Substitutions in a nanobody directed at a FeoA family protein

The target is a FeoA family protein from Pseudoscardovia radai.

Target sequence: MTVADAPLGRDMQVAAIDLDGRHAFRLAEIGIRTGMRVRVIQKGNFGGRVVAMGSQRIAVDGATARAIVLREPPLDDGAEHDGATGRREAGQDA

Starting nanobody, numbered sequentially along the chain: DVQLVESGGGLVQPGGSLRLSCAASESSFYLLAMAWYRQGPGEQRELVAVIFLFDSTEYADSVKGRFTISRDNAKNMVYLLMSNLRPEDTAVYYCNRENDDPWGQGTQVTVSS

Modelled complex:
């Protein structure tokens, strides 16, 4: 599922950014990167979407919206995550 | 709250050019899409152009190749450069953030010989 087809108002997590490195870097500079919690709050024109991250509102075009892969956020609010599980983490579905 | 003020309209001859301006009151407006709309006499308001995060742009088919949307984030300004104007471009032009803000008064563009 992507930003382009996520249910409005649903808390989600960024699973991957399927864009070239320049675009992905610029998204990361504004806070859109793998692991971040986001919510799609509005549909925009030309297939665009408005994404909320905390108090920020960010409008992305339709191509960018289709490239931001989302997943249900993990149930880890009380769980510990040790960094020891290392090398097999690819990041794209975590 | 963001306030958006349109300006730069006027009377021009067919084939002429005009640049519209939209002033925003907030410095963070760059994170949102900005759009130009227009409404002719007795017509529904229609989308004309959009500029998104990182300055990607989209245009209505009726204005592609003639109109250019741009912005200056340091000045909180959005522009619409209109070239090769035609009588059917006559309308009140509005800028707005995509999808939610109240409409301003707009700026009248009249293309007449």
């Amino acid at each position: 599922m992507t930003v382009a087809d996520a249910p409005l108002g649903r808390d989600m997590q960024v699973a991957a950014i399927d864009l070239d490195g320049r675009h992905a870097f610029r998204l990361a500079e504004i806070g859109i990167r793998t692991g971040m919690r986001v919510r799609v709050i509005q549909k925009g024109n030309f297939g665009g979407r408005v994404v909320a991250m905390g108090s920020q509102r960010i409008a992305v075009d339709g191509a960018t919206a289709r490239a931001i892969v989302l997943r249900e956020p993990p149930l880890d609010d009380g769980a510990e995550h040790d960094g020891a599980t290392g090398r097999r983490e690819a990041g794209q579905d975590a | 709250d963001v306030q958006l003020v349109e300006s730069g309209g006027g009377l021009v001859q067919p084939g002429g050019s005009l640049r519209l301006s939209c002033a925003a009151s907030e410095s963070s407006f760059y994170l949102l899409a900005m759009a130009w709309y227009r409404q002719g006499p007795g017509e529904q308001r229609e989308l004309v152009a959009v500029i998104f995060l990182f300055d990607s742009t989209e245009y209505a088919d009726s204005v592609k190749g003639r109109f250019t949307i741009s912005r200056d984030n340091a000045k909180n300004m959005v522009y619409l450069l209109m070239s090769n104007l035609r009588p059917e471009d006559t309308a009140v032009y509005y800028c707005n953030r995509e999808n939610d803000d109240p409409w301003g008064q707009g700026t009248q563009v009249t293309v007449s010989s």

All structures and effects described here are computed predictions about the binding interface, not measurements.

Design 1. Phe52Asn and Glu98Lys alter the starting nanobody, the first parent, whose Phe52 in CDR2 lies against target Val60 and Asp61 while Glu98 in CDR3 hydrogen-bonds to target Asn45. The pair is predicted to be harmful. No reliable binding pose emerges; losing the ring, reversing the charge or both may be responsible.

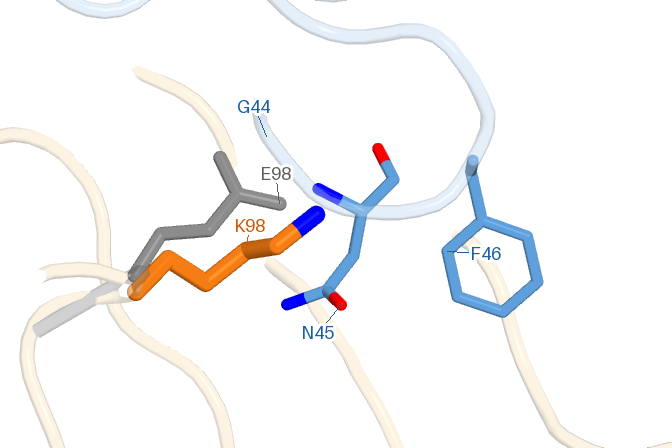
Glu98Lys is overlaid on the parent's pose, with the old side chain gray, the new one orange, and target Gly44, Asn45 and Phe46 blue. Here and below, any dashes link polar atoms that lie close in one sampled model; only those that persist from model to model count as bonds in the text.

Design 2. Phe52Ser removes the same ring, and Glu58Asn shortens a CDR2 side chain resting on target Phe46. Predicted affinity is lower than the parent's. The nanobody's placement is uncertain, but serine probably cannot cover the surface that a ring does, and Glu58Asn may also contribute.

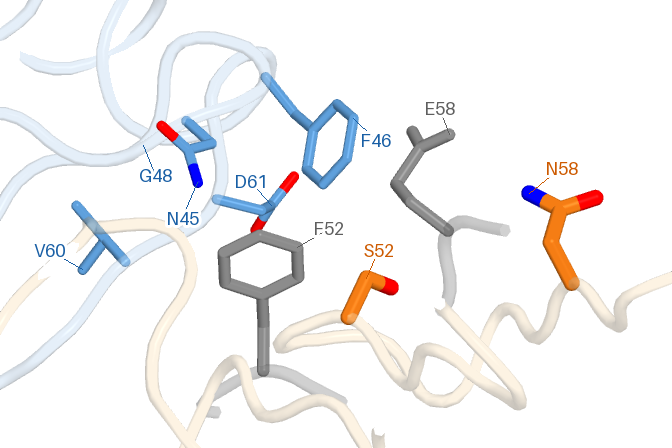
Phe52Ser and Glu58Asn are shown with target Phe46, Val60 and Asp61.

Design 3. Ala33Val enlarges a CDR1 residue that grazes target Ala59, while Phe52His changes the ring beside target Val60. Together they are expected to hurt, and the new contacts cannot be assigned with confidence. Histidine may be too small and polar, or valine may crowd the interface.

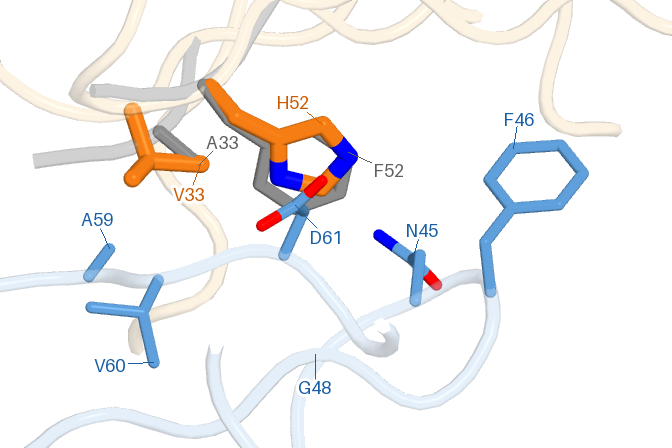
Phe52His and Ala33Val are overlaid on the parent's pose near target Ala59, Val60 and Asp61.

Design 4. Leu32Asp replaces a CDR1 residue touching target Arg57, and Phe54Val replaces a CDR2 ring lying on Arg26 and Leu27 of a target helix. The combination is predicted to be damaging. Although aspartate could in principle pair with arginine, no dependable pose results. Lost nonpolar contact at either site is a plausible cause.

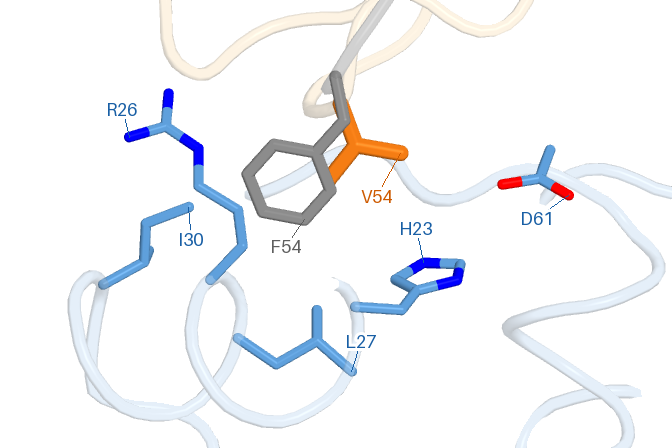
Phe54Val is shown with target His23, Arg26, Leu27 and Ile30.

Design 5. Ser28Thr adds a methyl group to a CDR1 residue with no lasting target contact. The substitution is predicted to be harmless but brings no gain, so the parent stays. Threonine also makes no steady contact, which probably explains the indifference.

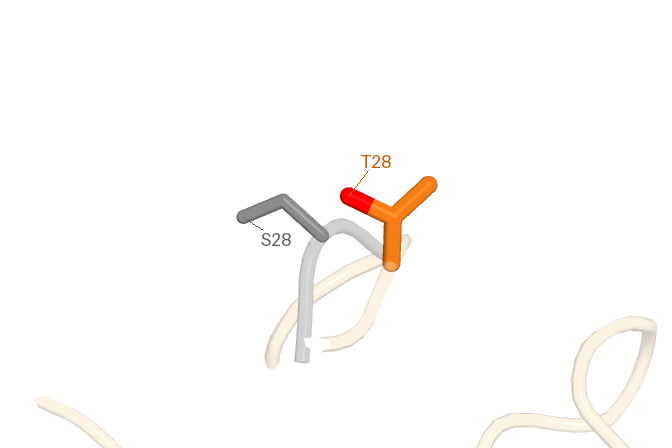
Ser28Thr is shown with the parent overlaid on the new pose and no target residue close enough to draw.

Design 6. Leu31Phe comes with Tyr59Glu. In the parent, Leu31 of CDR1 touches target Ile30 and shares a backbone hydrogen bond with target Ala59, while Tyr59 of CDR2 only brushes target Phe46. Predicted affinity is about the same, and neither is kept. Phe31 preserves these interactions and reaches target Ile58, while Glu59 stays marginal. The extra packing seems to add little, unless Tyr59Glu offsets it.

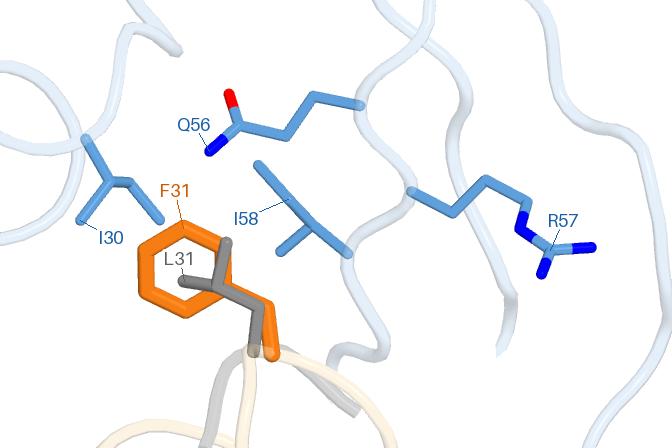
Leu31Phe is shown with target Ile30, Gln56, Arg57 and Ile58.

Design 7. Glu58Lys reverses the charge next to target Phe46, and Asp100Gly removes a CDR3 side chain in faint contact with target Gln42. The pair is predicted to be tolerated, without displacing the parent. Lys58 still leans on Phe46, Gly100 has no steady partner, and binder Leu31 loses its backbone bond to target Ala59. The Phe46 contact may depend more on side-chain carbons than on charge.

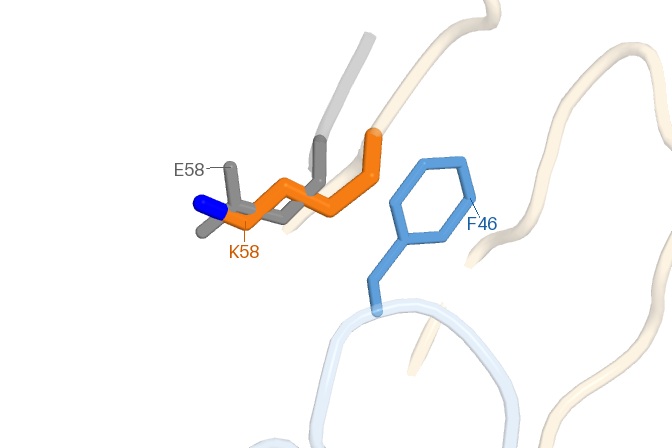
Glu58Lys is shown beside target Phe46.

Design 8. Leu31Lys puts a charge where leucine touches target Ile30 and bonds to the backbone of target Ala59. Predicted affinity is essentially unchanged, and the parent remains. Lysine gives up the Ile30 contact but keeps the hydrogen bond. Backbone pairing needs no particular side chain, which may explain why this position accepts such different residues.

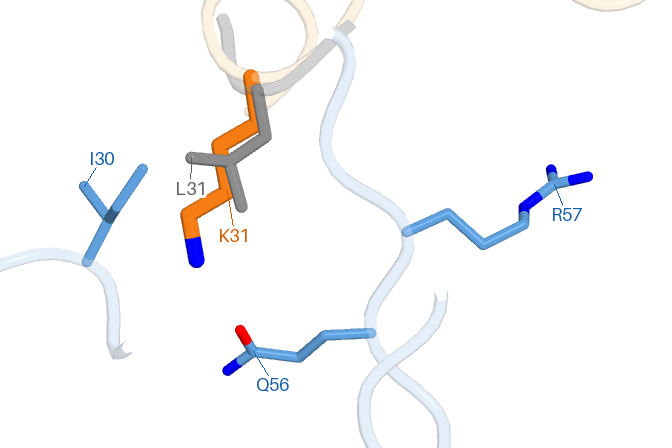
Leu31Lys is shown with target Ile30, Gln56 and Arg57.

Design 9. Glu58Phe places a ring where glutamate meets target Phe46, and Asp100Gly again removes the side chain skimming target Gln42. This pair is predicted to be advantageous, and the design becomes the parent. Phe58 lies against Phe46, while Gly100 makes no persistent contact. Aromatic packing or a more flexible CDR3 could contribute, but their effects cannot be separated here.

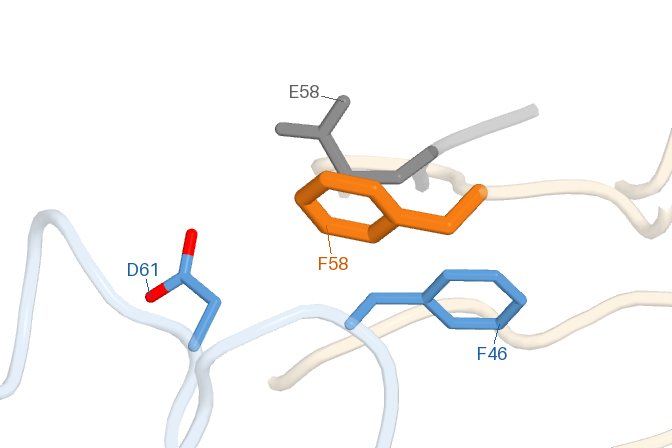
Glu58Phe is shown with target Phe46 and Asp61.

Design 10. Ser28Asn alters the CDR1 residue that lacks a steady partner, and Phe58Glu turns the ring on target Phe46 back into glutamate. Predicted affinity is higher, making this the new parent, which differs from the start by Ser28Asn and Asp100Gly. Glu58 keeps the Phe46 contact, so a ring there appears unnecessary. Asn28 does not engage the target, but binder Leu31 now reaches target Ile58. CDR1 may have shifted, though contacts at the substituted sites do not explain the gain.

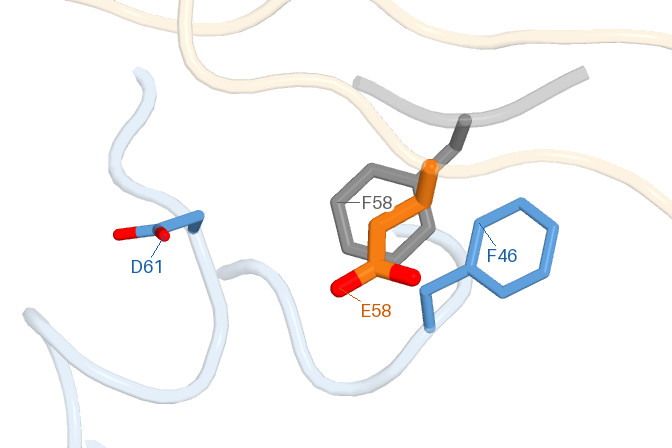
Phe58Glu is shown with target Phe46 and Asp61.

Design 11. Phe54Tyr adds a hydroxyl to a ring now nestled among target His23, Arg26, Leu27 and Ile30, while Glu58Pro replaces the residue on target Phe46. The two are expected to hurt severely. Without a trustworthy pose, the cause could be the hydroxyl, proline's constraint on the backbone, or both.

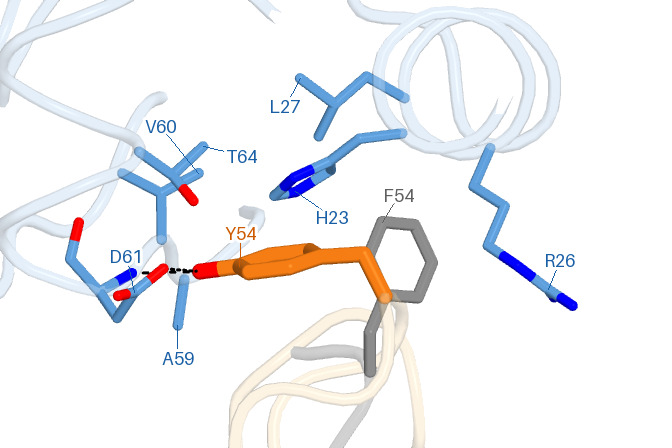
Phe54Tyr is shown with target residues including His23, Arg26, Leu27 and Val60.

Design 12. Phe54Tyr is now made alone, on the same ring against the target helix. Predicted affinity is far lower than the parent's. Tyrosine still touches target His23 and Arg26 and gains a hydrogen bond to the Arg26 backbone, but it loses target Leu27 and Ile30. Accommodating the hydroxyl probably draws the ring off this nonpolar patch, at a cost the new bond does not repay.

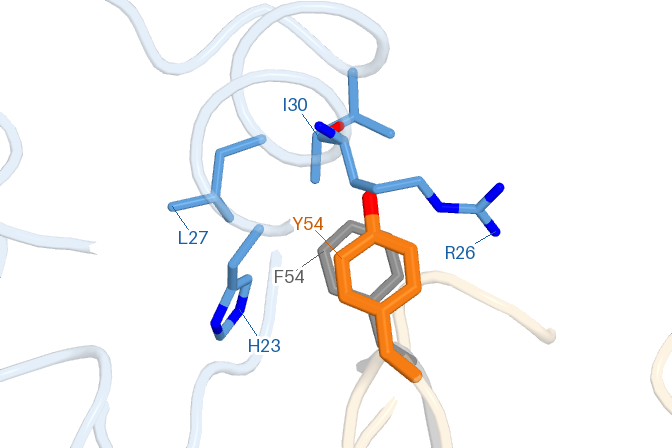
Phe54Tyr is shown with target His23, Arg26, Leu27 and Ile30.

Design 13. Tyr59Trp enlarges a binder ring at the fringe of target Phe46. The substitution is predicted to be neutral and is not carried forward. Tryptophan makes the same glancing contact, suggesting that this position is too peripheral for extra bulk to matter.

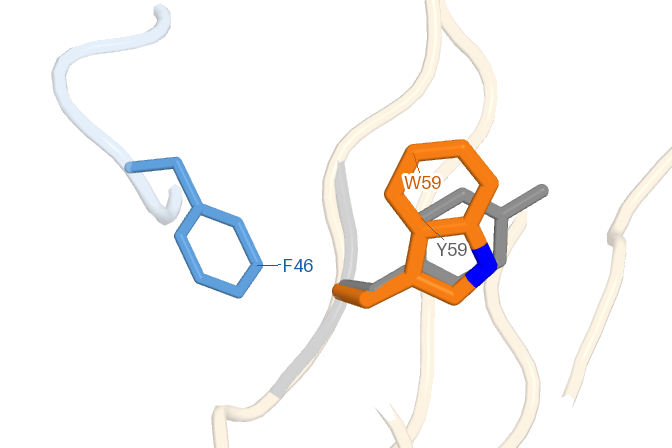
Tyr59Trp is shown beside target Phe46.

Design 14. Phe54Pro removes the aromatic ring from target His23, Arg26, Leu27 and Ile30. It is predicted to be very damaging, and the complex cannot be modelled with confidence. Proline is nonpolar, but it probably lacks the reach to cover this patch and may also distort CDR2.

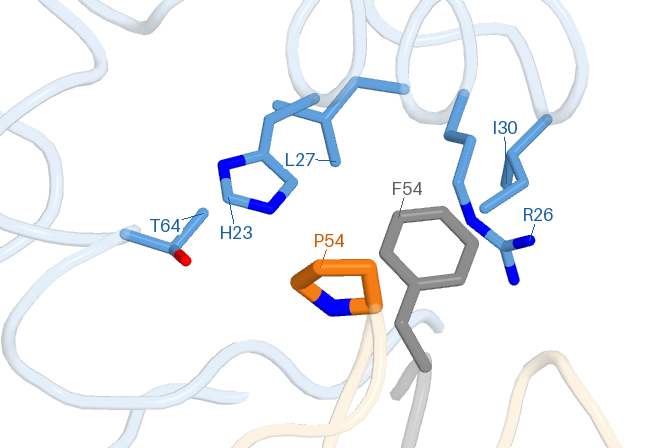
Phe54Pro is shown with target His23, Arg26, Leu27 and Ile30.

Design 15. Glu98Leu replaces a glutamate that sits against target Gly44 and Asn45 and hydrogen-bonds to both the backbone and side chain of Asn45. The change is predicted to be strongly harmful. Leucine merely grazes target Ala59, and binder Leu31 loses its contact with target Ile58 and its backbone bond to Ala59. The carboxylate therefore seems to be an anchor that also helps position CDR1.

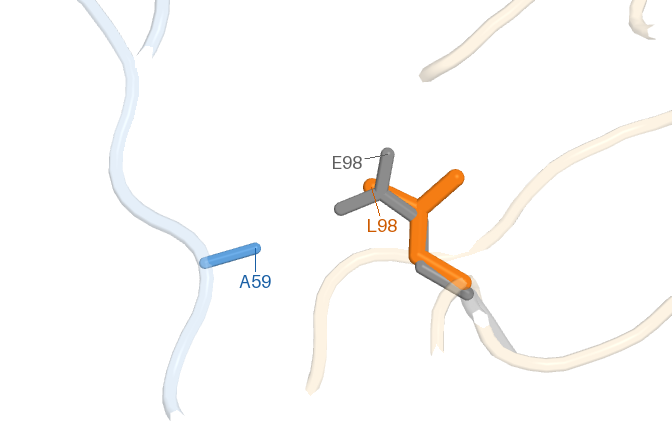
Glu98Leu is shown near target Ala59, with the parent overlaid on the new pose.

Design 16. Phe54Tyr, at the target helix, is paired with Ser56Asn, at a CDR2 serine that touches and hydrogen-bonds to target Asp61. Predicted affinity is much lower. Asn56 keeps both interactions, and binder Leu31 gains contact with target Gln56, but Tyr54 holds only target Arg26, through packing and a bond to its backbone. Given design 12, tyrosine is the likely cause.

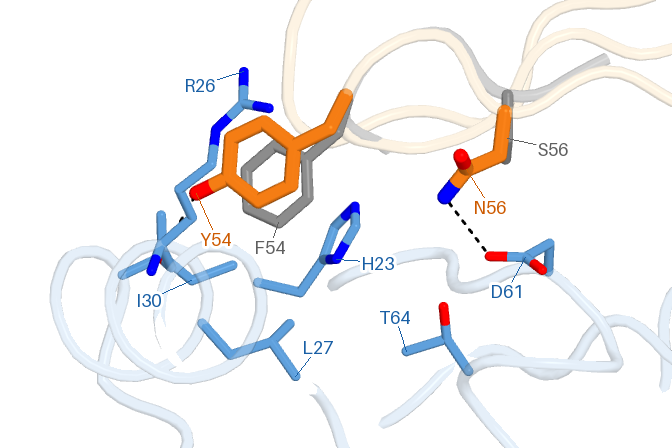
Phe54Tyr and Ser56Asn are shown with target Arg26, Leu27, Ile30 and Asp61.

Design 17. Phe52Tyr adds a hydroxyl to the ring lying on target Gly48, Val60 and Asp61. This substitution is expected to help, and it is kept. Tyr52 retains those contacts and adds target Ala59, while binder Asn99 gains a hydrogen bond to target Asn45. Unlike the smaller residues tried here, tyrosine preserves the full six-membered ring, which probably lets it extend the existing fit.

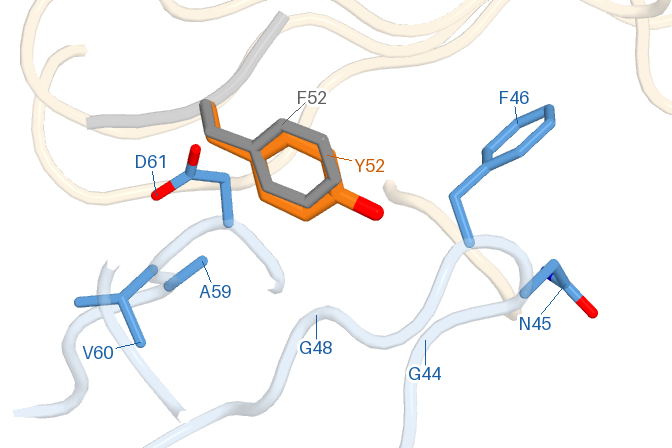
Phe52Tyr is shown with target Asn45, Gly48, Ala59, Val60 and Asp61.

Design 17 is the best overall. It carries Ser28Asn, Phe52Tyr and Asp100Gly, its interface is modelled with confidence, and its predicted affinity is far higher than that of the starting nanobody.

Final sequence: DVQLVESGGGLVQPGGSLRLSCAASESNFYLLAMAWYRQGPGEQRELVAVIYLFDSTEYADSVKGRFTISRDNAKNMVYLLMSNLRPEDTAVYYCNRENGDPWGQGTQVTVSS

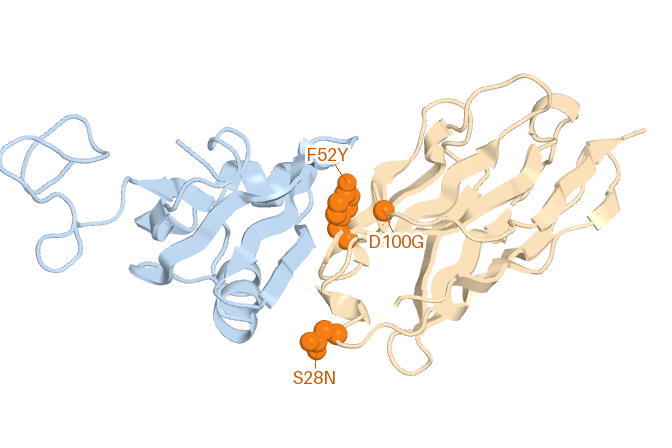
The final complex is shown with the target pale blue, the binder pale orange, and side chains that differ from the start as orange spheres.

Against this target, the predictions favor aromatic residues in CDR2, each matched to its site. Binder position 54 calls for phenylalanine against the target helix at His23, Arg26 and Leu27, whereas position 52 does best with tyrosine across target Gly48 and Ala59 to Asp61. The same added hydroxyl is thus predicted to hurt at one site and help at the other.

The favored polar contacts come from binder Glu98 and Asn99, which hydrogen-bond to the target stretch from Gln42 to Asn45, and from Ser56, which bonds to target Asp61. The backbones of binder Leu31 and Leu53 pair with target Ala59, while binder Leu47, Val50 and Glu58 gather around target Phe46. Binder positions 28, 31, 58 and 59 accept some variety, and Asn28 and Gly100 are worth retaining, although neither is tested alone.

The predictions argue most clearly against tyrosine or proline at position 54 and against exchanging the carboxylate at 98 for leucine. Smaller polar residues at 52 also look unfavorable, though that evidence comes only from paired substitutions.